The binder, a nanobody, covered a mostly helical surface of mixed nonpolar and charged side chains on its target, the Na+-translocating membrane potential-generating system MpsC domain-containing protein from Thermoanaerobacteraceae. All structures and binding effects described here were predicted, not measured.

Target, possibly a single domain of the protein: MKGMLESKINEEMIKITKEAIGRGAEAAKTRICEDMIIVRLSKSLTHEERQIISTAEGKRLVKELRQLLDEILKPKFTEMIMRLTGCQVVGIYRDINPEKGEYVYLFILDKNLEEDLKSR

Starting nanobody: QVQLVESGGGSVQAGGSLRLSCAASGKTSDINMMGWFRQAPGKEREGVAALYIYLGKTYYADSVKGRFTVSLDNAKNTVYLQMNSLKPEDTALYYCAAAERVPKKPTAFEGYDYWGQGTQVTVSA

Here is the predicted structure of the unmutated complex.
Amino acid sequence: MKGMLESKINEEMIKITKEAIGRGAEAAKTRICEDMIIVRLSKSLTHEERQIISTAEGKRLVKELRQLLDEILKPKFTEMIMRLTGCQVVGIYRDINPEKGEYVYLFILDKNLEEDLKSR
Amino acid sequence: QVQLVESGGGSVQAGGSLRLSCAASGKTSDINMMGWFRQAPGKEREGVAALYIYLGKTYYADSVKGRFTVSLDNAKNTVYLQMNSLKPEDTALYYCAAAERVPKKPTAFEGYDYWGQGTQVTVSA
């Protein structure tokens, strides 16, 4: 049942943010659909970020900072997906909404993981 | 670092049943696949059954399909192998194995990182 794997991916995503960049995400929500894994990751703004986020310049700077930190996280997330699924990751799409402290990842796999679940 | 301890081996007559247990300890959260392997005297070690922990998907060698069942008790970090309709050909030393990375071939021993010491199963005609 894919719910256990989705929960394990949530745990690993949060753990990786704590270990790699020091401040862990508060939550992750994962859905496995066909050959895709979709993760919504919540990482609240810091107090300092909250002070500047209301201006256009501040918003841009916070997004740029988080994009740079994500370059550290992305290869670690990708390795974790491959380790837990036994699949290769053939595509990654991501975006960051700095005002909401939200990251969205879409991992494209080399095979349909949902179909593997059904062939028990 | 994960330790695996098998139990439940013994002697039984053909047609009988046994249940093997494999208790896992240590960094068990790093384990994604558990497997059962066996080695008869003079033969190569072969995969018998495997369980993909987070998907619940099971794999079996053709020689045991329909007779053996692998299952997991998450609360006890214990994997079981229920062996029914045992045959003399099932006589072997049975090993529990665990893998951190989901193997390409779940019944191939090369994909497994941790191994128990084994428990003997002997099936009399």

Numbering runs sequentially along each chain, without an antibody scheme. Initially, the binder's CDR1 reached target K8, its CDR2 lay against M4, L5 and the stretch around L117, and its CDR3 met E79 and R83 through G86. Each design was made from the best so far, called the parent, and every replacement was in the binder.

## Design 1

Y52->F + V102->E seemed to diminish predicted affinity. In the parent, Y52 of CDR2 hydrogen-bonded to the backbone of target L84, while V102 of CDR3 lay against T85 and G86 and made a backbone hydrogen bond with R83. Phenylalanine lacks the hydroxyl, and glutamate brings charge to an uncharged contact. Either could have mattered, and the variant could not be placed reliably.

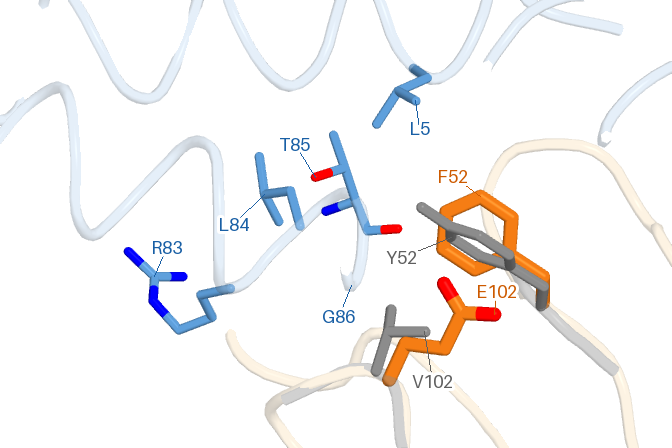
Y52->F + V102->E laid onto the parent's pose near target L5 and R83 through G86, with old side chains gray, new ones orange and target residues blue. Only one of the repeated predictions is pictured each time, with dashes for its possible hydrogen bonds; the text goes by what most predictions agree on, which may be fewer bonds.

## Design 2

Following Y52->A + K104->L, predicted binding was greatly enhanced, and this design became the parent. A52 gave up the hydrogen bond to target L84, and position 104 in CDR3 made no lasting contact before or after. Elsewhere, binder D30 gained a salt bridge to K15, and binder L55 gained packing against T85. Removing the ring may have let the loops settle differently, although the pairing left the cause open.

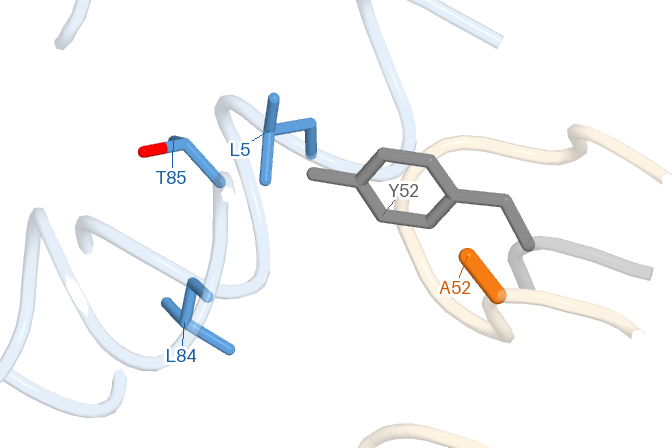
Y52->A beside target L5, L84 and T85.

## Design 3

Carrying L55->R, the binder was probably far weaker than the parent. L55 of CDR2 had rested against target T85 and L117. Arginine yielded no dependable model of the complex, plausibly because its charged group is costly to bury among nonpolar atoms.

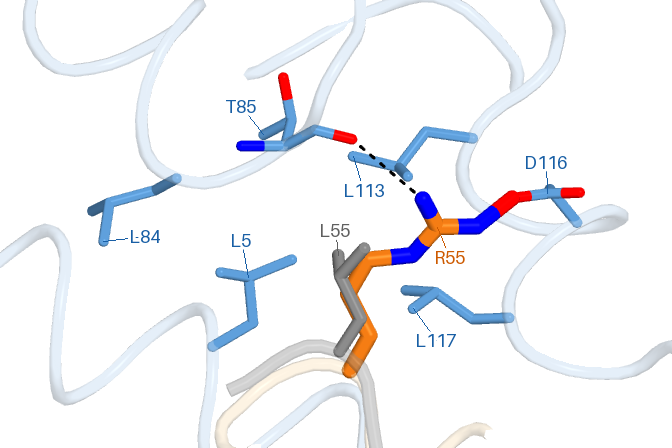
L55->R among target L5, L84, T85, L113 and L117.

## Design 4

For modelled binding, Y54->S + G56->Y was strongly detrimental. Y54 of CDR2 had covered target M4, L5 and K8, whereas G56 only grazed M1. The variant's placement was uncertain. Serine cannot supply a ring's broad surface, and tyrosine in place of glycine adds bulk and restricts the backbone, so both were suspects.

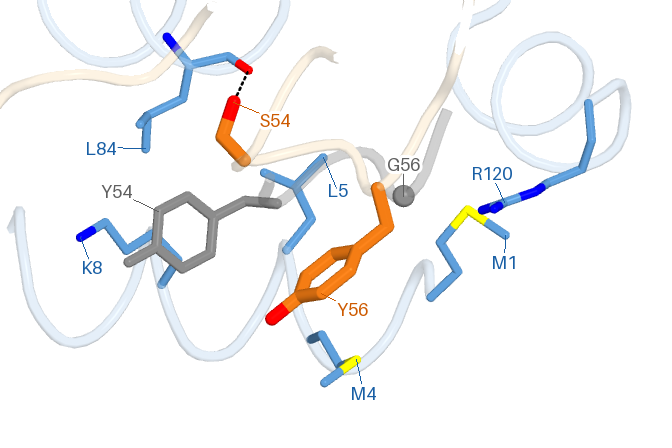
Y54->S + G56->Y near target M1, M4, L5 and K8.

## Design 5

Binding was modelled for the V102->W variant, and the result was a large loss relative to the parent. Valine had fitted against target T85 and G86 while its backbone bonded to R83. No reliable arrangement emerged with tryptophan, which was probably too large for so close an approach.

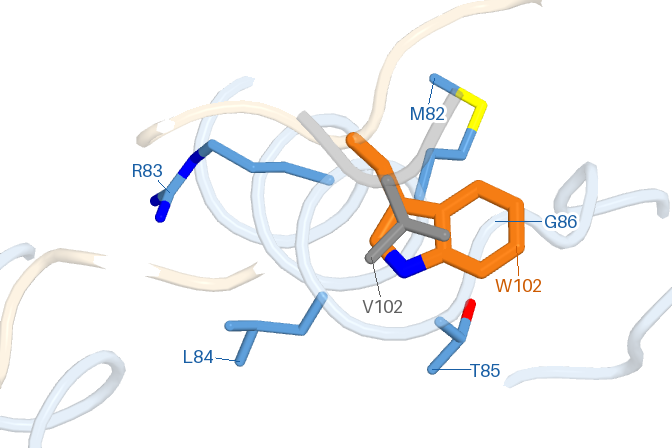
V102->W beside target M82 through G86.

## Design 6

K57->Y + R101->E seemed to diminish predicted affinity sharply. K57 of CDR2 had formed a salt bridge with target D116 and hydrogen bonds to its backbone and to S119. R101 of CDR3 had paired with E79 and lain along R83. The variant found no convincing placement. Both salt bridges became impossible, and glutamate at 101 would be expected to repel E79.

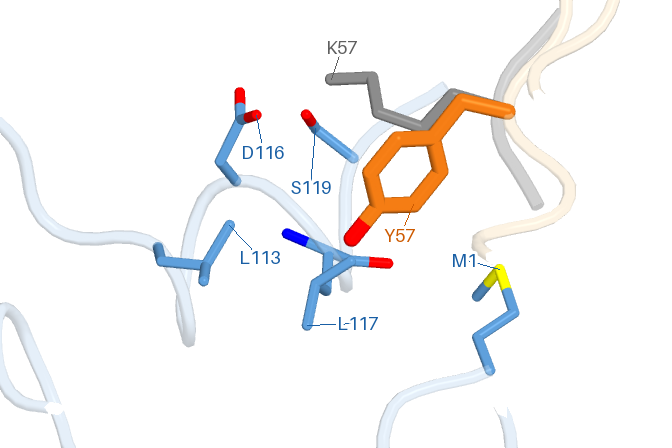
K57->Y laid onto the parent's pose near target D116, L117 and S119.

## Design 7

Following L55->H, computed binding was greatly reduced. No trustworthy model showed a substitute for leucine's contacts with target T85 and L117. Histidine is much shorter than arginine and often neutral, so the two losses together suggested a need for nonpolar character or leucine's shape.

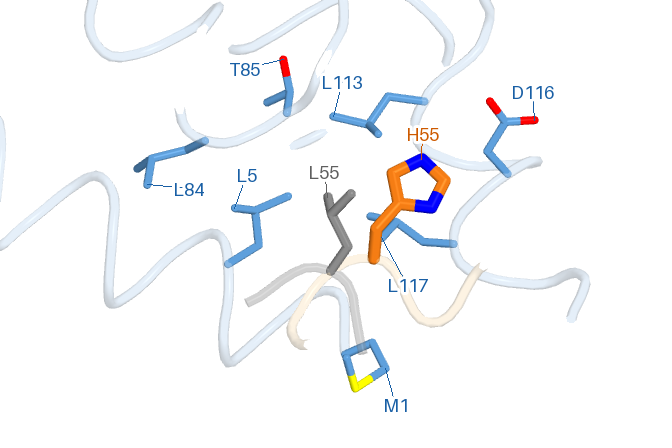
L55->H among target L5, L84, T85, L113 and L117.

## Design 8

Carrying I53->Y + K57->Q, the binder was predicted to be much weaker than the parent. I53 of CDR2 had only brushed target M4. Glutamine can form hydrogen bonds but cannot reproduce lysine's salt bridge to D116, and tyrosine might have disturbed the loop. With the variant's position unresolved, the contacts could not distinguish these possibilities.

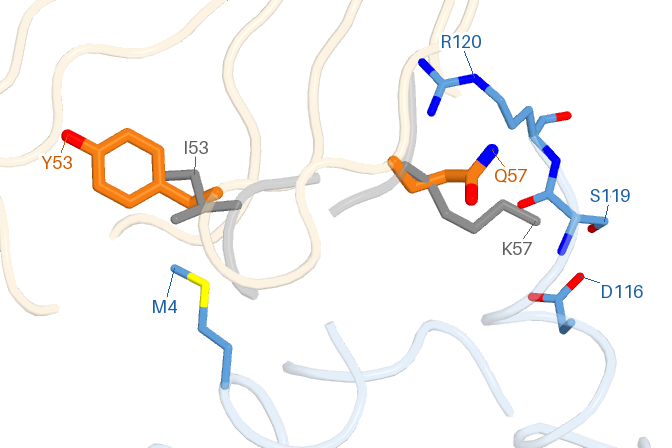
I53->Y + K57->Q laid onto the parent's pose near target M4, D116, S119 and R120.

## Design 9

For predicted binding, L55->M + V102->A was highly detrimental. The two original side chains had both touched target T85, with L55 also meeting L117 and V102 meeting G86. The variant had no well-defined placement. Both replacements stayed nonpolar but removed branching, hinting that shape mattered at one position or both.

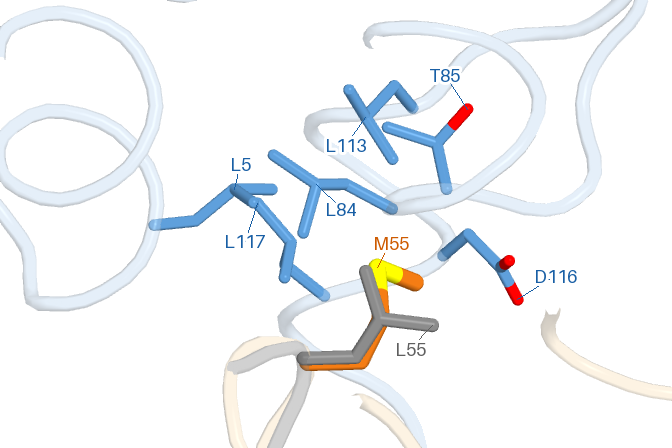
L55->M among target L5, T85, L113 and L117.

## Design 10

Binding was computed for the N32->D + I53->A variant, and it fell far below the parent's. N32 of CDR1 had rested on target L84, and I53 had skimmed M4. A charge beside leucine or lost support within CDR2 could explain the drop, but the modelled complex was too uncertain to tell.

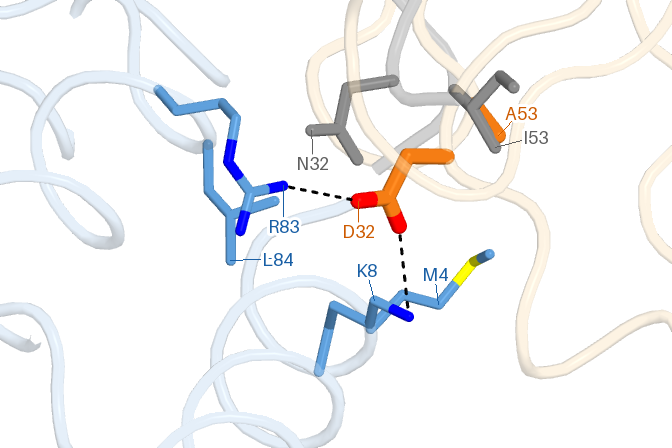
N32->D + I53->A near target M4, K8, R83 and L84.

## Design 11

M33->Q + G111->N seemed to enhance predicted affinity, and both replacements were carried forward. Neither position, in CDR1 and CDR3 respectively, touched the target consistently before or after. Binder K57 even lost its hydrogen bond to the backbone of D116. The contacts did not explain the gain.

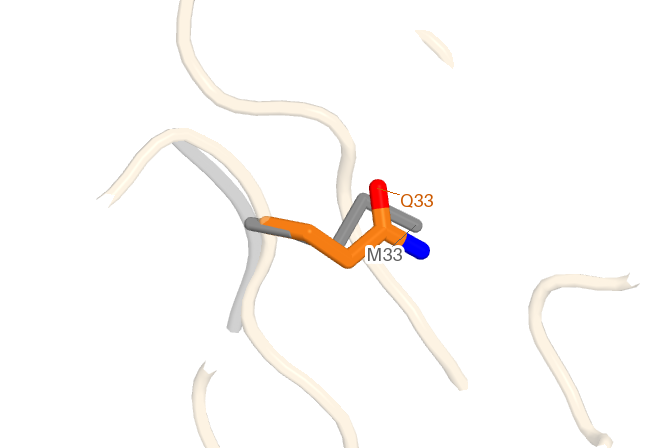
M33->Q, with no target residue close enough to be drawn.

## Design 12

Following D30->S + I53->L, modelled binding was reduced. S30 in CDR1 lost aspartate's salt bridge to target K15 and made no persistent contact instead. L53 grazed M4 as isoleucine had, but neighboring Y54 no longer lay against M4. The lost charge pair and a subtle shift in CDR2 were both plausible causes.

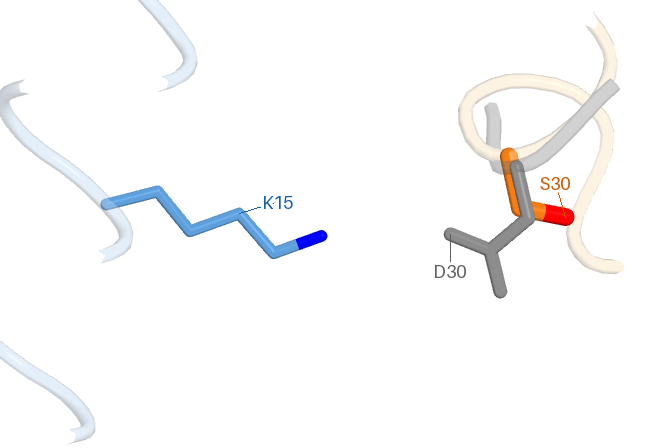
D30->S beside target K15.

## Design 13

Carrying Y54->S, the binder was probably much weaker than the parent. Serine touched target L84 and hydrogen-bonded to its backbone, but the ring's packing across M4, L5 and K8 disappeared, as did binder N32's contact with L84. A new hydrogen bond apparently could not repay that lost surface. This replacement alone could have accounted for the loss in design 4.

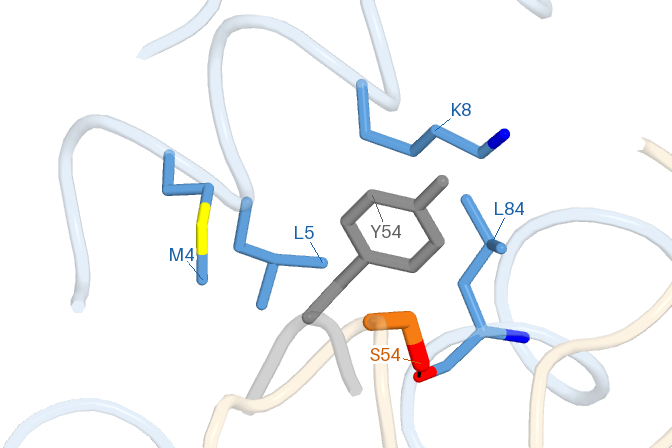
Y54->S near target M4, L5, K8 and L84.

## Design 14

For computed binding, L104->K was beneficial, and this return to the starting residue gave the new parent. Neither side chain held a contact with the target, so the interface offered no explanation, though lysine may better suit an exposed position. The result pointed to Y52->A as the likely source of the gain in design 2.

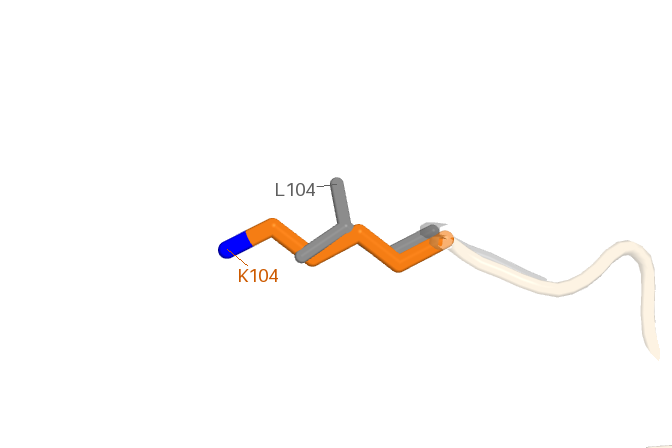
L104->K, with no target residue near enough to be shown.

## Design 15

Binding was predicted for the I53->Y + E100->A variant, and the result was a steep loss against the parent. Position 53 still only brushed target M4, and position 100 in CDR3 only brushed R83, while binder L55 lost a contact with L5. Both designs containing Y53 fared poorly, consistent with a distorted CDR2, but neither tested it alone.

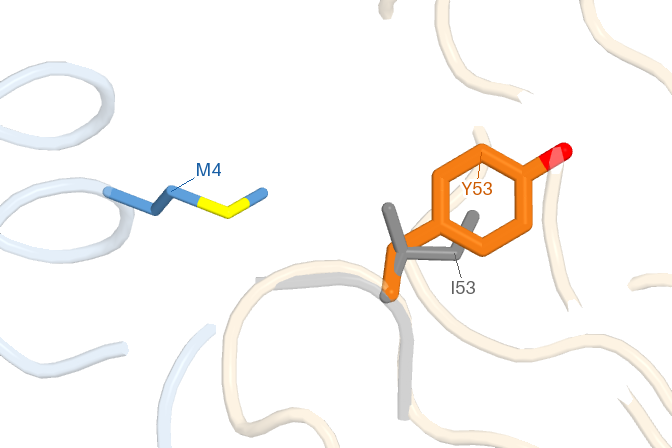
I53->Y beside target M4.

## Design 16

N32->Y + G56->Y seemed to leave predicted affinity about the same, and the parent was retained. Y32 kept the contact with target L84, added R83 and hydrogen-bonded to E12. Y56 lay against M1, M4 and R120, where glycine had scarcely reached M1 and R120. The extra contacts brought no net gain, perhaps because accommodating two rings had a cost.

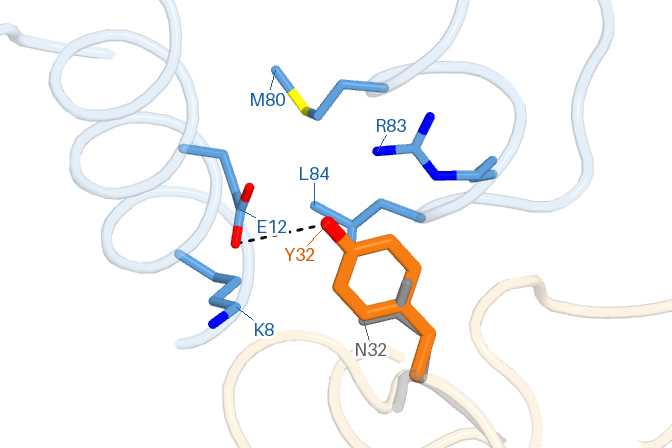
N32->Y near target K8, E12, R83 and L84.

## Design 17

Following N32->A + K57->Y, predicted binding was enhanced, and both replacements were kept. A32 only grazed target R83 and L84. Y57 traded the salt bridge to D116 for packing across D116, L117 and R120, where a ring can cover both leucine and the aliphatic stems of charged residues. Binder E100 gained a backbone hydrogen bond to R83, while L55 lost contact with L5 and V102 with T85. Neither replacement could be credited alone, but the tolerance of Y57 here made R101->E the likelier cause of the loss in design 6.

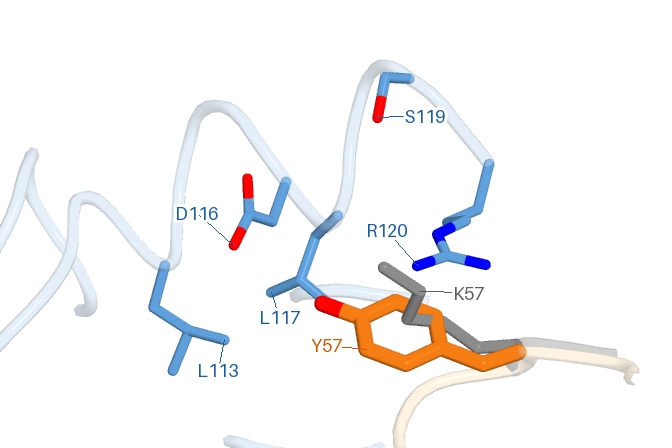
K57->Y near target D116, L117, S119 and R120.

## The resulting interface

Design 17 was the best overall, with a confidently modelled interface and predicted binding far better than the start. It carried N32->A + M33->Q + Y52->A + K57->Y + G111->N.

Final nanobody: QVQLVESGGGSVQAGGSLRLSCAASGKTSDIAQMGWFRQAPGKEREGVAALAIYLGYTYYADSVKGRFTVSLDNAKNTVYLQMNSLKPEDTALYYCAAAERVPKKPTAFENYDYWGQGTQVTVSA

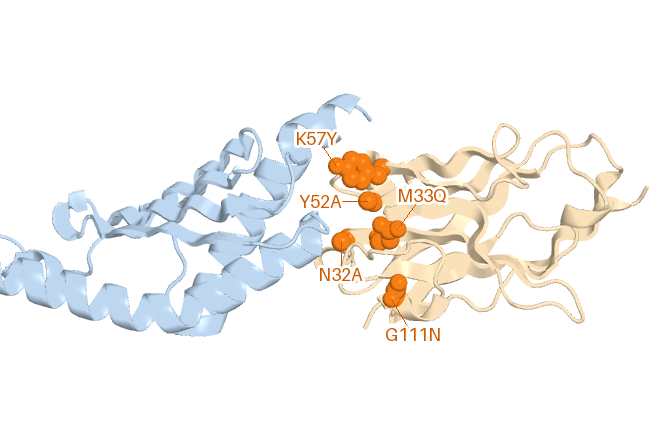
The final complex, with the target pale blue, the binder pale orange and side chains that differ from the start as orange spheres.

The predictions favored a nonpolar center supplied by the binder's CDR2: an aromatic ring at 54 across target M4, L5, K8 and L84, and leucine at 55 against T85 and L117. In CDR3 they favored compact valine at 102, beside G86 and backbone-bonded to R83. The best design also had small residues at 32 and 52 and tyrosine at 57 over D116, L117 and R120, although each arrived with another replacement.

Around this center, the models supported an acid at binder position 30 for target K15, despite nearby E12, and a base at 101 for E79, both on the evidence of paired replacements. Backbone hydrogen bonds from binder S29 to K8 and E100 to R83 completed the interface. The predictions most clearly disfavored serine at 54, arginine or histidine at 55, and tryptophan at 102. They preferred lysine to leucine at 104, and argued more tentatively against replacing I53 or reversing the charge at 101.